Q: Which residue stands out at this site?

A: A lysine on a strand of the target, PTS family porter, enzyme I, from Actinomycetes. It offers hydrogen bonds beside a largely hydrophobic surface. All structures and outcomes here come from computation, with no experiment behind them.

Q: The target, possibly one domain of the protein, reads: MVVRAPFAARVLPLSGVPDPVFASGVVGPGLALEPSSQARCLTVHSPINGVVTKLKPHAAIVTSTGGASILVHLGIDTVNLRGKGFAALVDEGEIVAAGDPLIHWDLMPARAARLCVYVPLIVISGHETALLHGPDDLPARCTVLDPLFEVAALQ

The starting 68-residue minibinder reads: MLKYRAIFNLDDLFLIVALFKENDKKEFYVFKMDGPNYKIRVYEEGGKYFAEFEYNGKIYKEEFELVR

Backbone model:
Amino acid sequence: MVVRAPFAARVLPLSGVPDPVFASGVVGPGLALEPSSQARCLTVHSPINGVVTKLKPHAAIVTSTGGASILVHLGIDTVNLRGKGFAALVDEGEIVAAGDPLIHWDLMPARAARLCVYVPLIVISGHETALLHGPDDLPARCTVLDPLFEVAALQ
Amino acid sequence: MLKYRAIFNLDDLFLIVALFKENDKKEFYVFKMDGPNYKIRVYEEGGKYFAEFEYNGKIYKEEFELVR
């Protein structure tokens, strides 16, 4: 299964995220995305076909029919914004296709609070990944629906 | 350094407990998508590590898995 870019971003390894849980890779394999420094707002799109199994203002989990779960976490410590700057565009339990809008994100509250706006994109279901690129071969940038990495089936 | 994780994926709750072990020192961190700070109990039993907490009157327990 291919995991696709949820928005236009600079691509970086998880080790570049300023949070020990994400940076260590202990949550699961994946990468991180940095919105343009010029972006005031953006629409976060689903990275896969599936069901929105968890939805919070600043984060979503989409789960494929094959059981792979993908976490899209908008910024670091952004739970502390208590929803400020985030607007859900779908409901929890909704069926989505890759590229469907999930969340509208006004980045200005996070920037005003001096929070990191990096977005971990992580497989949390224990599925193995085949990164389309190694850490030294990561694409510099991506845009919506660009393929980023593949997720292996558990069965 | 050894890294372990325990994942709690419940209907209205998502938590990950990360346990880092270096020599005799252990530290753990909680990632949660939402909700209050839960009292997470991290302990060793029978040579394995566990994370445990109470939520809505039920006790949830997960064994830590080593992460490579």
């Amino acid at each position: 299964m291919v995991v696709r870019a949820p928005f236009a971003a600079r691509v970086l390894p998880l080790s570049g995220v300023p949070d020990p849980v994400f940076a260590s890779g202990v949550v699961g394999p994946g990468l991180a995305l940095e919105p343009s420094s010029q972006a005031r707002c953006l629409t976060v799109h689903s990275p896969i076909n599936g069901v929105v199994t968890k939805l919070k203002p600043h984060a979503a989990i989409v789960t494929s029919t094959g059981g792979a779960s993908i976490l899209v976490h908008l910024g670091i410590d952004t739970v502390n914004l208590r929803g400020k700057g985030f607007a859900a565009l779908v409901d929890e339990g909704e069926i989505v296709a890759a590229g469907d809008p999930l969340i509208h994100w006004d980045l200005m509250p996070a920037r005003a609070a001096r929070l990191c706006v990096y977005v971990p994109l992580i497989v949390i279901s224990g599925h193995e990944t085949a990164l389309l690129h190694g850490p030294d071969d990561l694409p510099a940038r991506c845009t919506v629906l660009d393929p980023l990495f593949e997720v292996a089936a558990l069965q | 350094m050894l890294k372990y994780r325990a994942i709690f994926n419940l209907d209205d709750l998502f938590l990950i407990v990360a346990l880092f072990k270096e020599n005799d020192k252990k530290e753990f961190y909680v990632f949660k998508m939402d909700g209050p700070n839960y009292k997470i109990r991290v302990y060793e039993e029978g040579g394995k590590y566990f994370a445990e907490f109470e939520y809505n009157g039920k006790i949830y327990k997960e064994e830590f898995e080593l992460v490579r």

How do they meet?

A: The binder's N9, L10 and D11 hydrogen-bond to that lysine, K54. Its K3 and R5 bond to the target's backbone at S24, V26 and V27. Binder strands cover the nonpolar surface around the target's V21, V26 and I61, while the binder's D34 forms a salt bridge with the target's K56. Each variant is compared with the reference, the best design so far.

Q: What does A18V do, on the binder's second strand?

A: It is predicted to be harmful. A18 nestles against the target's V21 and V26, whereas the valine variant cannot be placed on the target reliably. The branched side chain may need more room than is available. Alanine stays.

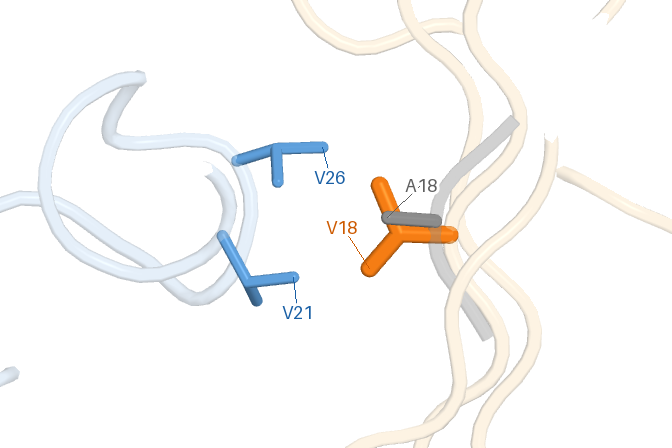
A18V beside the target's V21 and V26, with the old side chain gray, the new one orange and target residues blue. Dashes in these pictures mark polar contacts in a single prediction; the description keeps to bonds found in a majority of the models.

Q: And L66E, in a loop near the binder's C-terminus?

A: That mutation is predicted to be harmless, but brings no gain and is not kept. Neither leucine nor glutamate makes lasting contact with the target, which probably explains the indifference to charge.

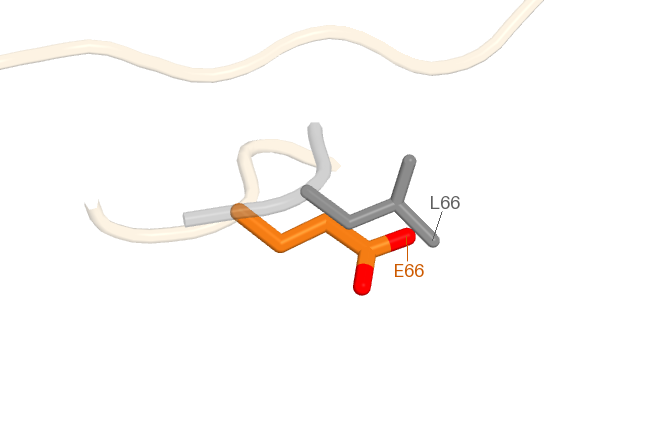
L66E, with no target residue near enough to draw.

Q: How does I16S fare, on the second strand?

A: It is expected to reduce affinity. I16 rests on the target's V27, and with serine the binder's placement becomes uncertain. A small polar group is probably a poor partner for valine, and may also support the strand less well. Isoleucine remains.

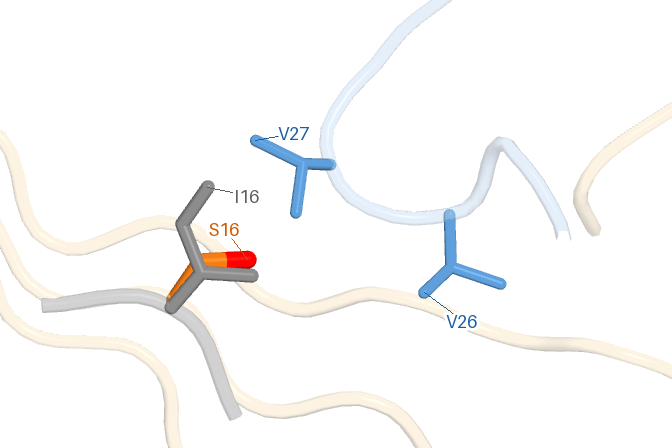
I16S with the target's V26 and V27.

Q: What about G35P, in the loop after the third strand?

A: This is computed to be favorable. Glycine has no steady partner, but the proline ring lies against the target's V79 and R82. The added surface, and perhaps a stiffer loop, seem to outweigh the binder's M33 losing its packing on K54 and its backbone hydrogen bond to H58. The variant becomes the reference.

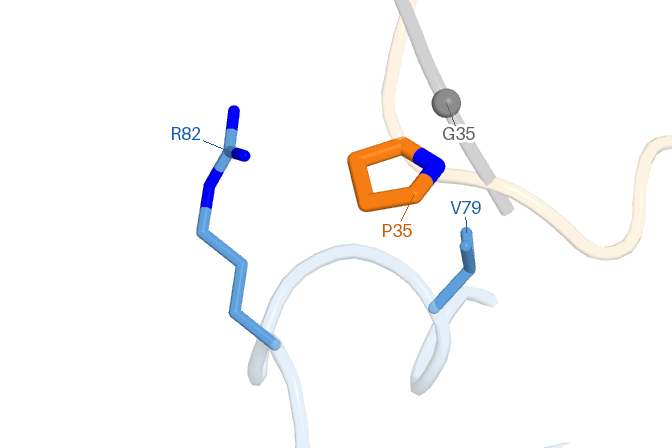
G35P near the target's V79 and R82, with the old binder laid onto the new pose.

Q: With P35 in place, what does A18V do?

A: The computed effect is unfavorable, so the reference stands. Valine keeps alanine's contact with the target's V26 but loses V21, and the binder's Y29 comes away from P20. The extra bulk may push this part of the sheet off the target.

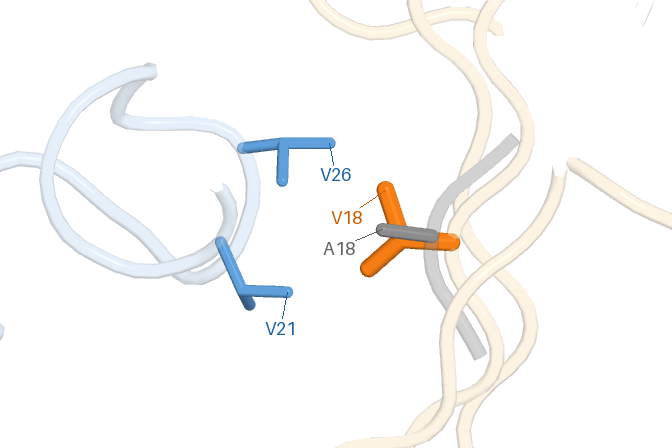
A18V with the target's V21 and V26.

Q: What comes of D11P, in the loop between the first and second strands?

A: Predicted affinity is about unchanged. In this reference, aspartate only grazes the target's K54, and proline brushes K54 and E92. Little is gained or lost at the interface, and the mutation is set aside.

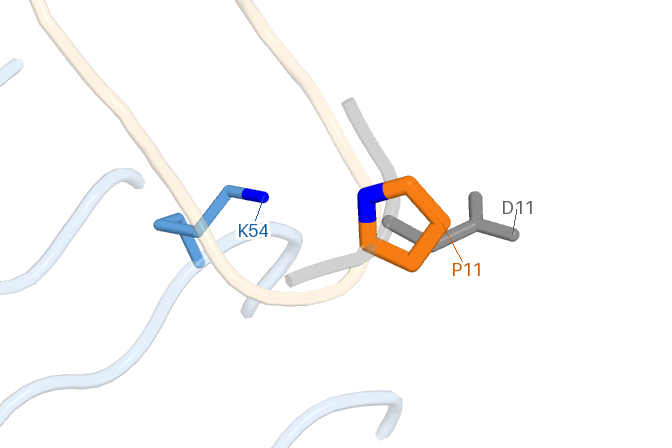
D11P beside the target's K54.

Q: And I7L, on the first strand?

A: It is predicted to be harmless and is not adopted. Isoleucine's faint touch on the target's I124 disappears with leucine. Elsewhere, the binder's F31 trades the target's L71 for V21, while M33 picks up L71, a reshuffle with no apparent net benefit.

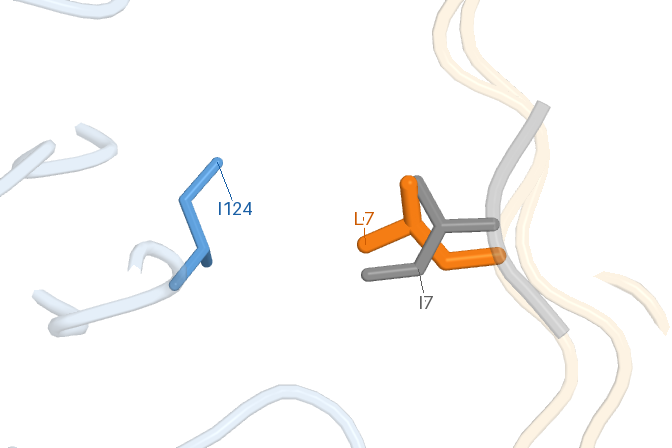
I7L near the target's I124.

Q: What happens with Y29R, on the third strand?

A: The mutation is expected to enhance affinity, and it is carried forward. Tyrosine lies on the target's P20 and V21. Arginine keeps V21, presumably through its aliphatic stem, and the binder's K3 gains packing on S24. No new salt bridge appears, so the contacts do not clearly explain the gain.

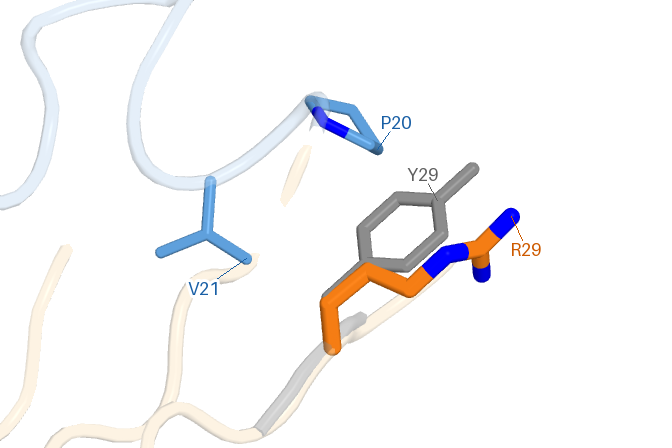
Y29R with the target's P20 and V21.

Q: How about M33L, in the loop following that strand?

A: Leucine is predicted to be helpful and joins the reference. Methionine packs against the target's K56 and A59, and leucine against K56 alone, so added contact is not the explanation. A less flexible hydrophobic side chain may be easier to settle against the lysine's hydrocarbon stem.

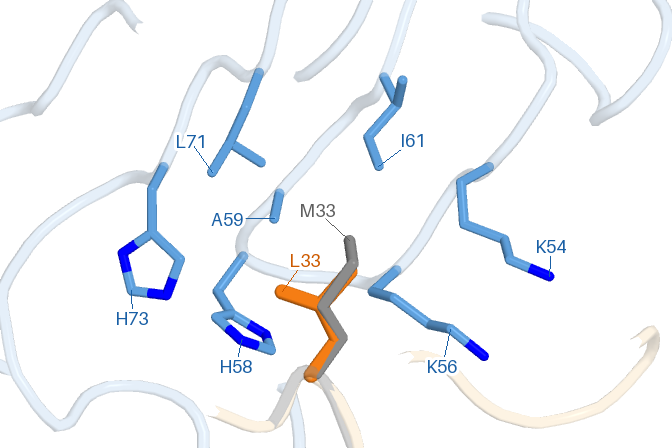
M33L amid the target's K54, K56, H58, A59, I61, L71 and H73.

Q: What does A18V do alongside R29 and L33?

A: It is expected to reduce affinity and is dropped. Valine again holds the target's V26 without V21. The binder's K3 gains V26, but its I16 slips off V27. The same result in different backgrounds suggests a local problem of fit.

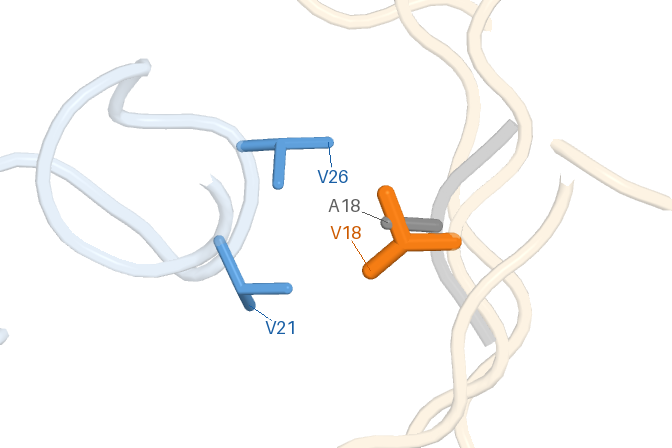
A18V next to the target's V21 and V26.

Q: What is the effect of F31L, on the third strand?

A: It is computed to be favorable, making this variant the reference. Phenylalanine contacts the target's F22, L71 and H73, while leucine keeps F22 and turns to V27. The binder's I16 loses V27, but K3 gains packing on V26, L33 on A59 and D34 on K56. The smaller side chain may let its neighbors settle closer.

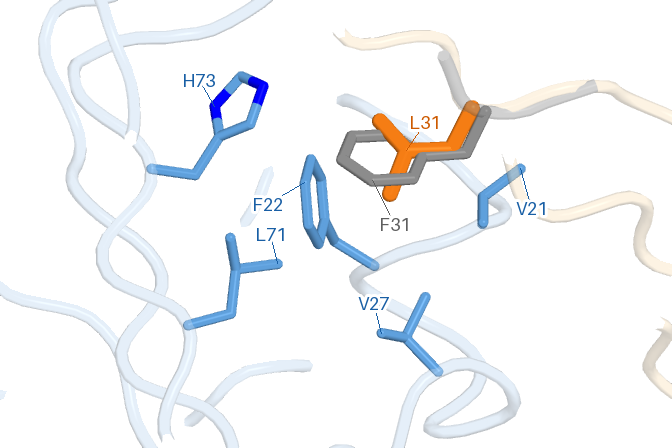
F31L among the target's V21, F22, V27, L71 and H73.

Q: And D11P in this background?

A: Here it is predicted to be very harmful, so aspartate stays. Locally the picture is as before: aspartate skims the target's K54, and proline skims K54 and E92. However, the binder's L33 loses both K56 and A59, although I16 regains V27. Proline's backbone constraint may be incompatible with the fit reached through the intervening mutations.

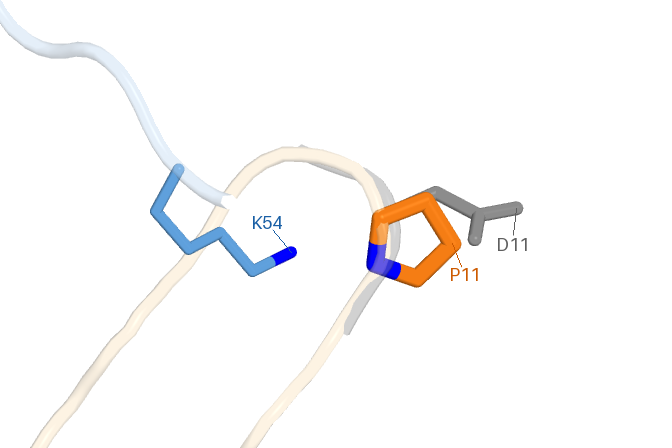
D11P with the target's K54.

Q: What does L13V do, on the second strand?

A: The computed effect is neutral, and the reference is unchanged. Leucine only glances off the target's K54 and K56, and valine off K54. Shortening such a peripheral side chain apparently costs little.

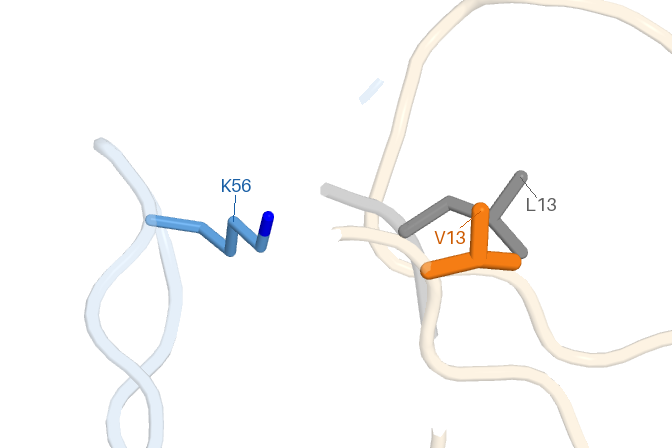
L13V near the target's K56.

Q: How does Y4F fare, on the first strand?

A: Removing the hydroxyl is predicted to be harmless, though it is not retained. Either ring makes only marginal contact with the target's V26. The binder's F14 loses its packing on I124, with no evident penalty.

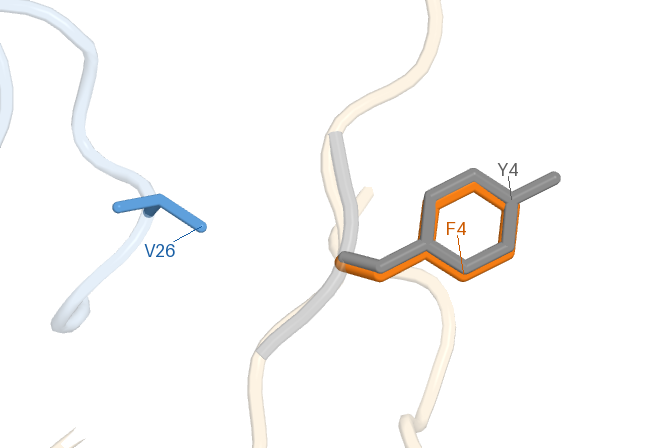
Y4F near the target's V26.

Q: What about L33S, in the loop after the third strand?

A: It is expected to reduce affinity sharply. Leucine covers the target's K56 and A59, whereas serine leaves the binder without a dependable position on the target. Since methionine and leucine both serve here, the spot probably needs a sizeable nonpolar group. Leucine stays.

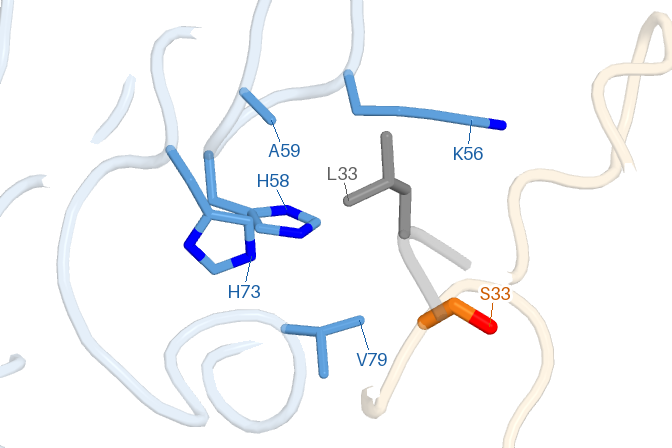
L33S with the target's K56, H58, A59, H73 and V79.

Q: And K32E, on the third strand?

A: The charge reversal is computed to be unfavorable and is discarded. Lysine just reaches the target's V79, and glutamate brushes H58 and V79. These slight contacts do not account for the loss, though a negative charge close to the binder's own D34 might contribute.

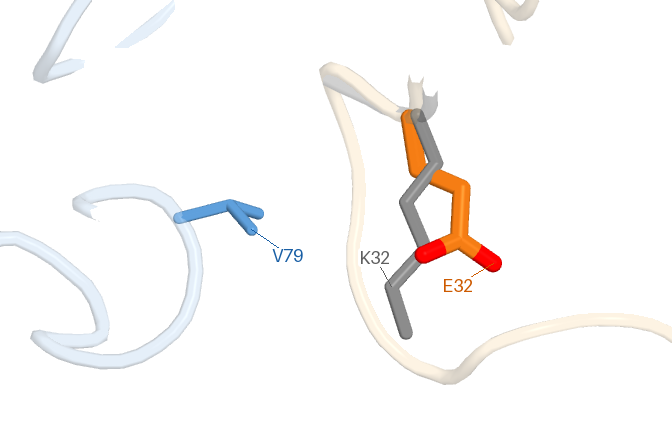
K32E near the target's V79.

Q: What does A18L do, on the second strand?

A: It is predicted to be strongly harmful, and alanine is kept. Leucine contacts the target's V21 and V26 just as alanine does, and the binder's D11 even gains a backbone hydrogen bond to K54. The contacts alone do not explain this, but together with the valine results, it suggests a space too tight for larger side chains.

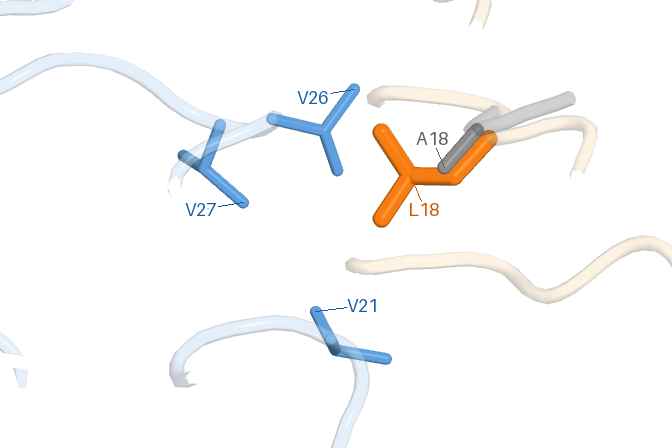
A18L with the target's V21, V26 and V27.

Q: Which design is best overall?

A: The one combining G35P, Y29R, M33L and F31L. Its predicted affinity is far better than that of the start, and its interface is modelled with confidence.

Its sequence is: MLKYRAIFNLDDLFLIVALFKENDKKEFRVLKLDPPNYKIRVYEEGGKYFAEFEYNGKIYKEEFELVR

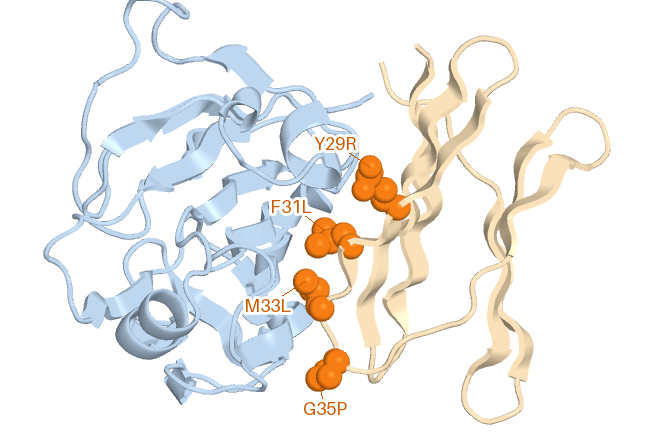
The whole final complex, target pale blue and binder pale orange, with side chains that differ from the start as orange spheres.

Q: What does this target want from a binder?

A: The predictions favor closely fitted nonpolar side chains surrounded by polar anchors. On the binder, that means a small alanine at 18 against the target's V21 and V26, leucine at 31 against F22 and V27, leucine at 33 against K56 and A59, and proline at 35 against V79 and R82. Arginine is preferred to tyrosine at 29, where it lies on P20 and V21 in the final model. The binder's F14 covers K54, I61 and I124, while its F20 and V67 rest on V26.

The anchors are the binder's K3 and R5, bonding to target backbone, N9 and L10, bonding to K54, and D34, pairing with K56. None is mutated, so their importance is inferred from the model alone.

The predictions argue against valine or leucine at binder position 18, serine at 16 or 33, glutamate at 32, and proline at 11 once the other mutations are present. Conservative changes at 4, 7 and 13, or glutamate at 66, are expected to matter little.